# Mutational analysis of a minibinder against a TonB family protein

The target is a TonB family protein from Undibacterium, possibly a single domain of it.

Target sequence: MRIARVTSSLIIITQFFFAPIAAADDESGEPTPVVKFEFPMDMKAICKLPEYPAAAVRRGIEGDTKLKLHIDEHGKIAAFDLLQSAGWKILDMSIMNHLSGCQLLPPGHYAPQSKIFVLHWQYDHGYSSRAELDLASCKKSASLRIAENKDIANDIVVGVMVSSGGKVVDAIIQWGSGDEVLDKESLRIARSCEFFPAEYQGKRVAKAESLRFIGQND

Starting binder sequence: KKKYKRIHIIIEDENGNSIEIYIDVYEDHIEVLLKLPGGKYVYIKSDDEEKVFEVVNEILKLVK

Predicted structure:
């Protein structure tokens, strides 16, 4: 059992406003109801802030989970559609389990509605280097090439786990092309690649990286 | 330059109005940035995670 210790706290709250001007005016003189975004959450009592899974942190796993939240007549989250996977089950399941049954809107009576929920899982090791791709090490493909920094498009994004020895020890589709053959080809290429391993404080470390793929004729 | 974990949440309604929540968890404190409609934002930094959550919740209640 962990006992949370409360220390003397300084909360620094900085508000930066553009000077909002309510320029809209109606001719009737009656105040027009302001349509507000209804997103009052009691994140402490009902929807706690989500936590980064410890297993994902240990492996440097990142990604983007996109959900469509189905909100019931009482303002609770009743169901999900997984619109985009982070590519890692631990990330997607973590947020869906966290939000399940969460009171998203104030208690009340609502028409059925939905909201788009996007969660970006980001881990910044601070001072670790990136694992650097040795592009020449990757197998060639007639259909795909690895996008370089100058390329502004990508058809496929592959997440790779790069070992401390610079080997790809796992690869997943983070963003697919919609073509299973191309997606499988991207995984084959990614698994063949070697990297100069990431370093933290002079030691080689495993690190997750992303490879972007585009068509050979793009 | 400290290590952190970030969770970035975007919630959109059908009209494209959105709020964003950045939650940066450090070993010794938490930082939260709320981006609200109208280009407003609120930044909170504290070593008291429970208090930060209380403040965030109170601010979100005002976004109506």
């Amino acid at each position: 059992m962990r006992i949370a210790r409360v220390t003397s706290s300084l909360i620094i709250i900085t508000q930066f406003f553009f000077a909002p001007i309510a320029a809209a005016d109606d001719e009737s003189g009656e105040p027009t109801p302001v349509v507000k975004f209804e997103f009052p959450m009691d994140m402490k009592a009902i929807c706690k802030l989500p936590e980064y899974p410890a297993a994902a942190v240990r492996r440097g796993i990142e990604g983007d989970t996109k959900l469509k939240l189905h909100i019931d007549e009482h303002g609770k989250i009743a169901a999900f559609d997984l619109l985009q996977s982070a590519g890692w089950k631990i990330l997607d399941m973590s947020i869906m389990n966290h939000l399940s049954g969460c009171q998203l809107l104030p208690p009340g009576h609502y028409a059925p509605q939905s909201k788009i929920f996007v969660l970006h899982w980001q881990y910044d090791h601070g001072y670790s280097s990136r694992a650097e791709l040795d592009l020449a090490s990757c197998k060639k493909s007639a259909s795909l090439r690895i996008a370089e920094n100058k390329d502004i498009a990508n058809d496929i994004v592959v997440g790779v786990m790069v070992s401390s020895g610079g080997k790809v020890v796992d690869a997943i589709i983070q963003w697919g092309s919609g073509d299973e053959v191309l997606d499988k080809e991207s995984l084959r290429i990614a698994r063949s690649c070697e990297f100069f391993p990431a370093e933290y404080q002079g030691k080689r470390v495993a690190k997750a990286e992303s490879l972007r793929f585009i068509g050979q004729n793009d | 330059k400290k290590k952190y974990k970030r969770i970035h949440i975007i919630i959109e309604d059908e009209n494209g109005n959105s709020i964003e929540i950045y939650i940066d968890v450090y070993e010794d404190h938490i930082e939260v940035l709320l981006k609200l409609p109208g280009g407003k934002y609120v930044y909170i930094k504290s070593d008291d995670e429970e208090k930060v959550f209380e403040v965030v919740n109170e601010i979100l209640k005002l976004v109506k």

All structures and binding outcomes here are predicted by computer, not measured.

1. The starting binder receives the mutations K3R and E12I. K3, in a loop, only grazes target Y123 and D124, while E12, in the first strand, pairs its backbone with that of target I116. The variant is predicted to be beneficial and becomes the template, the best design so far, from which variants are made and against which they are compared. R3 forms a backbone hydrogen bond to target D124, and I12 keeps the pairing while packing against I116. As the binder shifts, its E14 gains hydrogen bonding to target S114. Hydrophobic contact between the isoleucines plausibly helps, although neither mutation is tested alone.

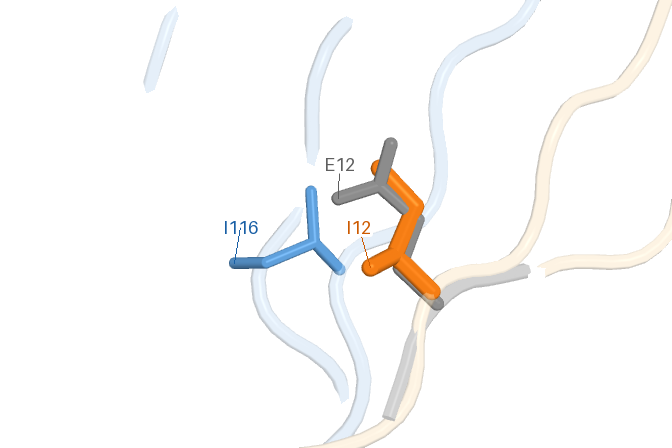
E12I beside target I116, with the old side chain in gray, the new one in orange and the target in blue. Here and below, any dashes link polar atoms that lie close in one sampled model; the text follows the consensus of the predictions, so the two can differ.

2. I12K replaces the isoleucine lying against target I116, and K64S replaces a terminal lysine that has no steady partner. The calculation disfavors the pair. K12 retains backbone pairing but not side-chain packing, S64 merely brushes target P106, and binder Y4 leaves target Y127. The lost packing at I116 is a likely cost.

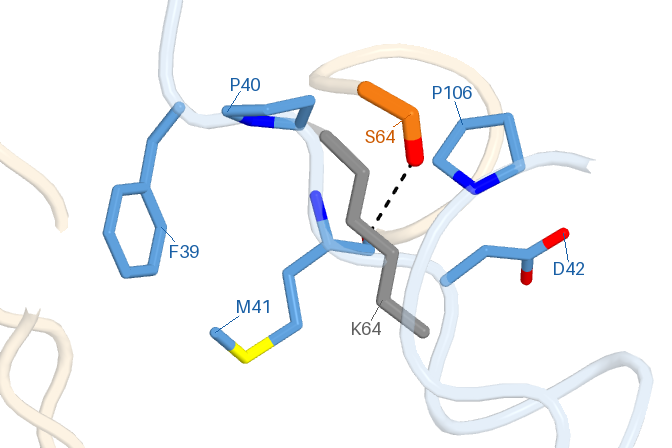
K64S near target F39, P40, M41, D42 and P106, with the old binder overlaid on the new pose.

3. D13E and E14A alter the end of the first strand and the following loop. D13 lightly touches target K115, whereas E14 rests against target Q113 and hydrogen-bonds to S114. This variant is expected to be a weaker binder. E13 gains a salt bridge with K115, which apparently cannot make up for the contacts that the short alanine gives up.

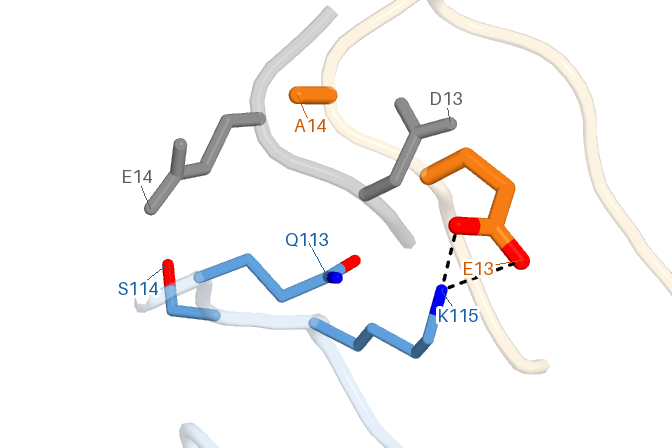
D13E and E14A alongside target Q113, S114 and K115.

4. R3N, I9M and K64L are introduced together. In the template, R3 bonds to target D124, the strand residue I9 sits against target P50, F117 and L119, and K64 is unengaged. The combination is computed to be unfavorable. N3 loses its hold on the target, M9 keeps the same neighbors, and L64 reaches target L104. Flexible methionine may suit the strand less than β-branched isoleucine does, but the cause is not isolated.

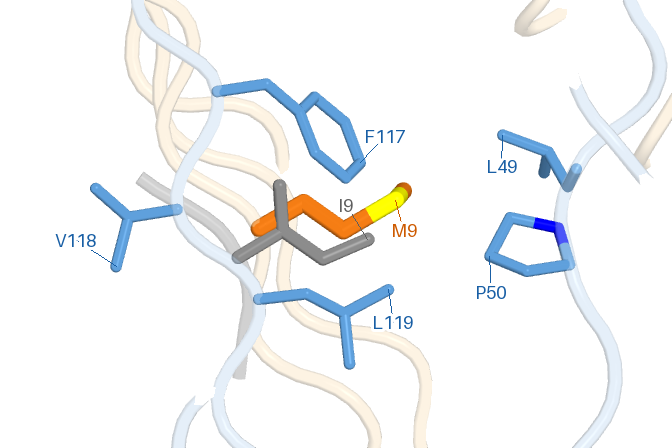
I9M among target L49, P50, F117, V118 and L119.

5. R3S changes the arginine bonded to target D124, and L62Y changes a helix residue with no lasting target contact. The result is predicted to be neutral. S3 only skims target D124 and G126, and Y62 stays out of the interface, suggesting that the bond made by R3 matters little in this template.

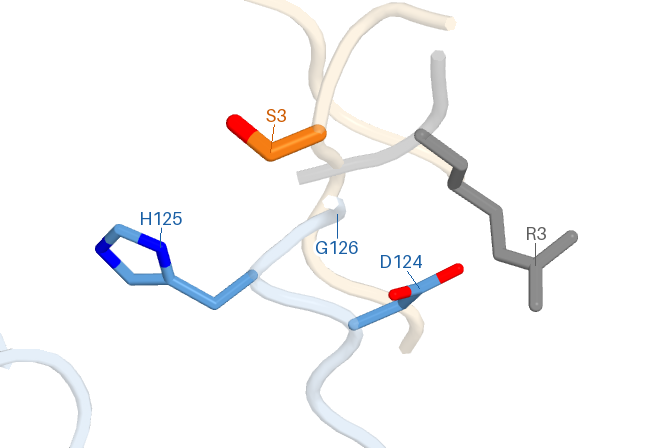
R3S near target D124, H125 and G126, with the old binder overlaid on the new pose.

6. K5Q and R6Y fall in the first strand, where K5 leans on target Y52 and R6 both pairs with and packs against target Q122. They are predicted to be deleterious. Q5 adds contact with target Y123, and Y6 with target H120, but the binder moves and its I7 loses target E51 and Y52. Disturbed packing around I7 may outweigh the local gains.

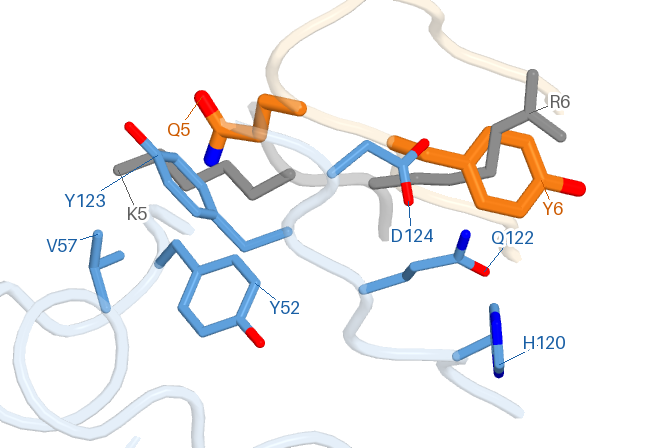
K5Q and R6Y with target Y52, H120, Q122 and Y123.

7. I10F and L62F put phenylalanines at a strand position whose backbone pairs with target V118 and at a helix position outside the interface. The variant is disfavored by the calculation. F10 keeps the pairing and adds packing against target V118 and H120, while F62 finds no partner. These contacts do not explain the decline.

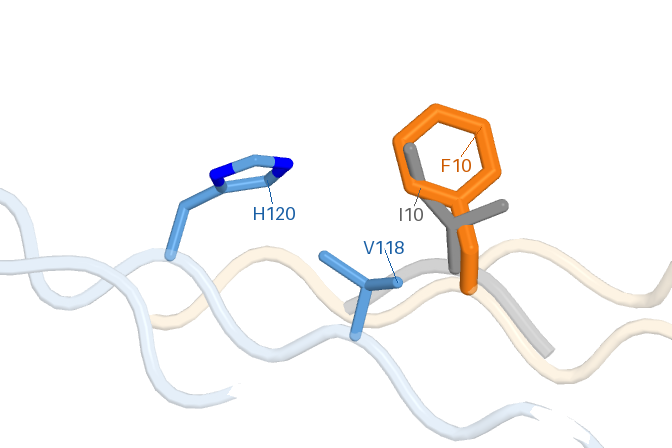
I10F next to target V118 and H120.

8. V42K alters a fourth-strand residue in slight contact with target I13 and T14, and F53Y alters a helix residue resting on target L49. Predicted binding is essentially unchanged. K42 packs against and hydrogen-bonds to target Q15, and Y53 stays on L49. The new polar contact may simply replace comparable bonding to water.

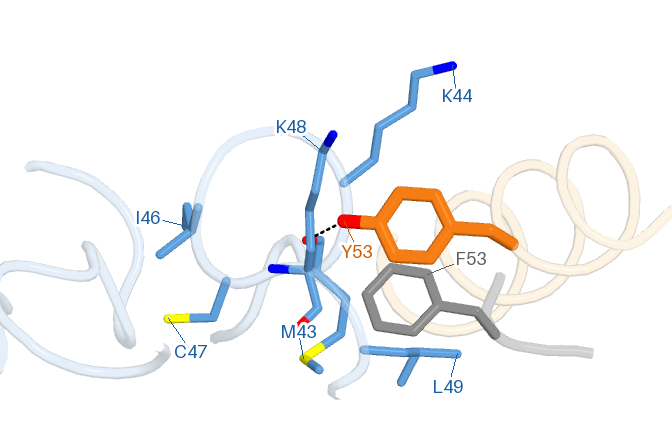
F53Y near target I46, C47, K48 and L49.

9. I23V shortens a second-strand side chain that meets target L49, while K61I replaces a helix lysine that scarcely reaches target M41. The pair is computed to be favorable, and both mutations enter the template. V23 loosens its contact with L49, but I61 now lies against target I46. This new hydrophobic contact is the more plausible source of the gain, though the two effects are not separated.

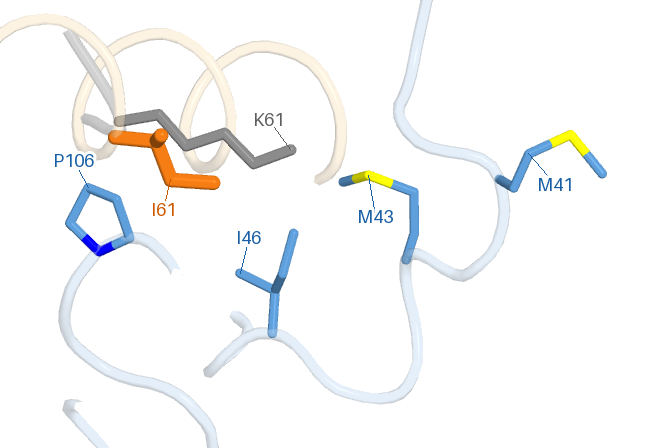
K61I with target M41, M43, I46 and P106.

10. H8N and S46F affect different strands. H8 pairs with and packs against target H120, while S46 hydrogen-bonds to the backbone of target S9 and contacts L10. The variant is predicted to be strongly deleterious. The binder can no longer be placed reliably, so its new contacts are unknown. Asparagine's low strand propensity or crowding by phenylalanine could each be responsible.

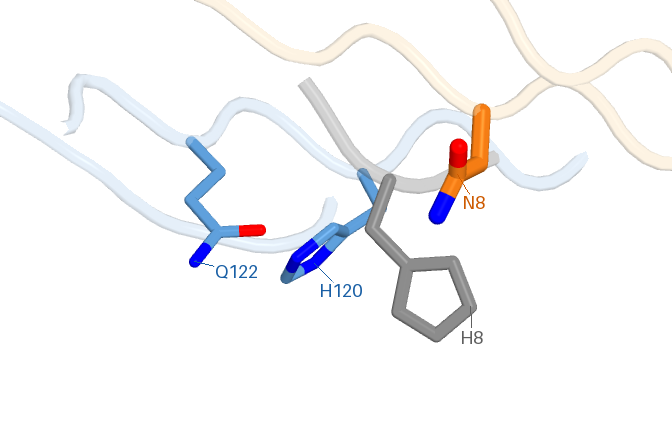
H8N with target H120 and Q122.

11. This variant combines I7S, K40Y and F53Y. I7 nestles among target P50, E51, Y52, L119 and W121, K40 in the fourth strand has no steady partner, and F53 touches target L49. The mutations are predicted to destabilize the complex severely. S7 retains only glancing contacts, although Y40 reaches target Q15 and Y53 adds target E51. Since F53Y is tolerated in variant 8, removing isoleucine from its largely hydrophobic surroundings is the likeliest cause.

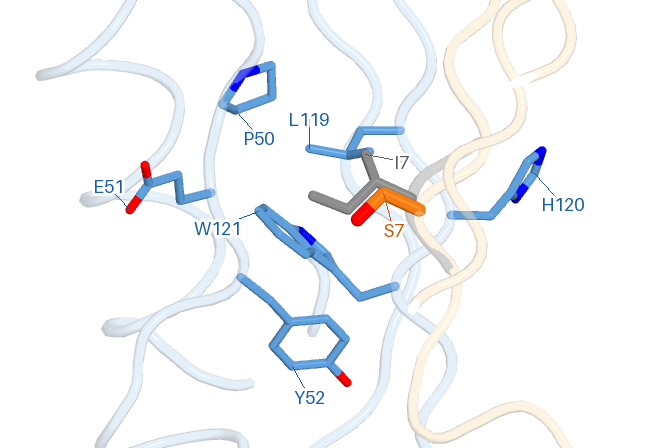
I7S amid target P50, E51, Y52, L119, H120 and W121.

12. R3K, I12E and I61K restore three starting residues. In the current template, R3 only brushes target Q122 and D124, whereas I12 and I61 pack against target I116 and I46, respectively. The variant is expected to be a much weaker binder. K3 remains marginal, E12 keeps only backbone pairing, and K61 disengages, while binder E14 loses contact with target Q113 and the backbone of S114. Given the neutral variant containing R3S, the loss of one or both isoleucines probably dominates.

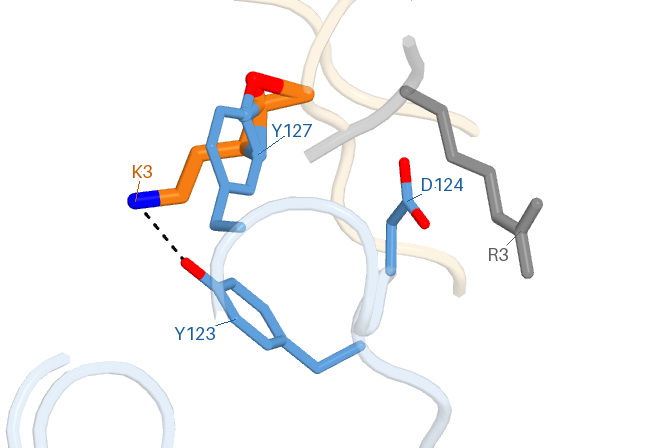
R3K near target Y123, D124 and Y127, with the old binder overlaid on the new pose.

13. I12W enlarges the side chain on target I116, and K51R changes a helix residue that contacts target L10. The outcome is computed to be unfavorable. W12 still pairs with and packs against I116, but R51 leaves L10, binder E14 leaves target Q113, and binder E49 approaches the like-charged target E51. Lost packing and repulsion could both contribute, so tryptophan alone cannot be blamed.

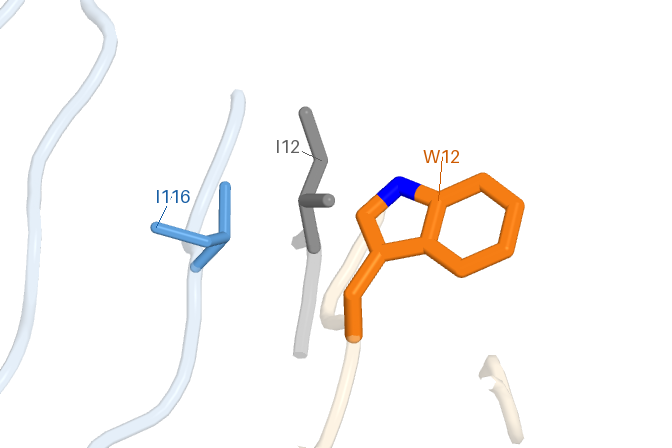
I12W beside target I116.

14. F53S removes the aromatic ring resting on target L49, and K64Q replaces the terminal lysine, which now lies against target P106. The calculation favors this variant, and it becomes the template. S53 only grazes target K48 and L49, but binder V23 settles onto L49. Q64 hydrogen-bonds to the backbone of target L104 and packs against L105 and P106. The gain may come from glutamine's contacts, from the binder reseating once the ring is gone, or from both.

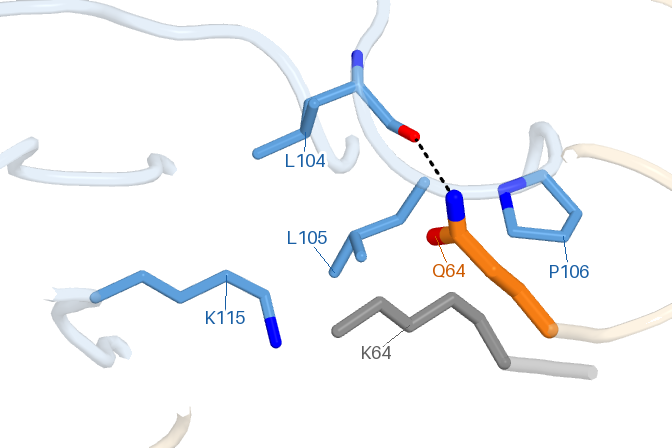
K64Q with target L104, L105, P106 and K115.

15. Y4I and K5F in the first strand are combined with N57I in the helix. Y4 contacts target Y123 and pairs with D124, K5 meets target Y52, and N57 lies against target I46 and K48. The set is predicted to stabilize the complex and is retained. I4 pairs with target D124 and H125, F5 spans target Y52 and V57, and I57 keeps its predecessor's neighbors. Binder R3 gains a salt bridge with D124 and backbone pairing with H125, although binder I9 loses target L119. Longer strand pairing and more hydrophobic packing probably share the credit.

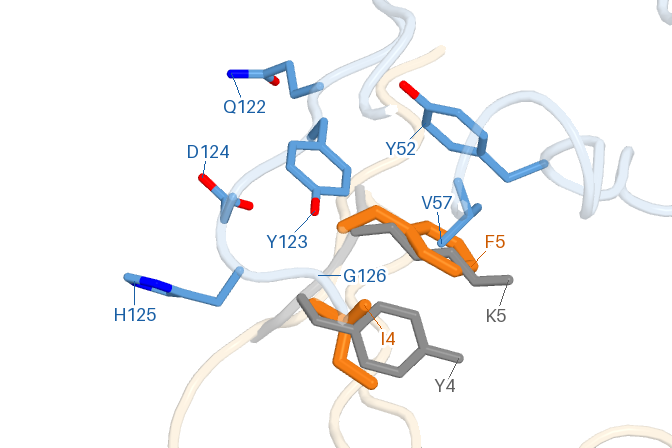
Y4I and K5F with target Y52, V57, Y123, D124 and H125.

Variant 15 is the best design overall and is predicted to bind far better than the starting design. It carries K3R, Y4I, K5F, E12I, I23V, F53S, N57I, K61I and K64Q.

Final binder sequence: KKRIFRIHIIIIDENGNSIEIYVDVYEDHIEVLLKLPGGKYVYIKSDDEEKVSEVVIEILILVQ

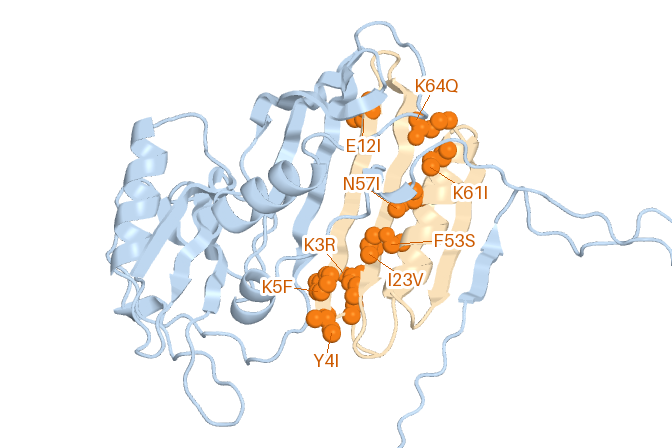
The whole final complex, with the target in pale blue, the binder in pale orange and side chains that differ from the start as orange spheres.

Against this target, the predictions favor a binder whose residues 3 to 12 pair, backbone to backbone, with the target stretch from H125 to I116. Hydrophobic side chains appear to reinforce that pairing: isoleucine at binder position 7 among target P50, Y52, L119 and W121, at 9 and 11 against target F117, and at 12 against target I116. The best design also places phenylalanine at 5 over target Y52 and V57. Its polar residues complete the strand's contacts, with R3 at target D124, R6 at target Q122, H8 at target H120 and E14 at target S114.

On the binder's helix, the favored designs have isoleucine at 57, against target I46 and K48, and at 61, against target I46 or, in the final complex, M41. Glutamine at 64 sits by target P106. An aromatic ring at 53 seems unnecessary when binder I21, V23 and V56 cover target L49.

The calculations disfavor variants with a small polar residue at binder position 7, a charge at 12 or alanine at 14, as well as H8N combined with S46F. Variants with aromatic residues at 6, 10 or 12 also fare worse despite keeping or adding local contacts. Because every variant carries several mutations, each of these positional preferences remains an inference.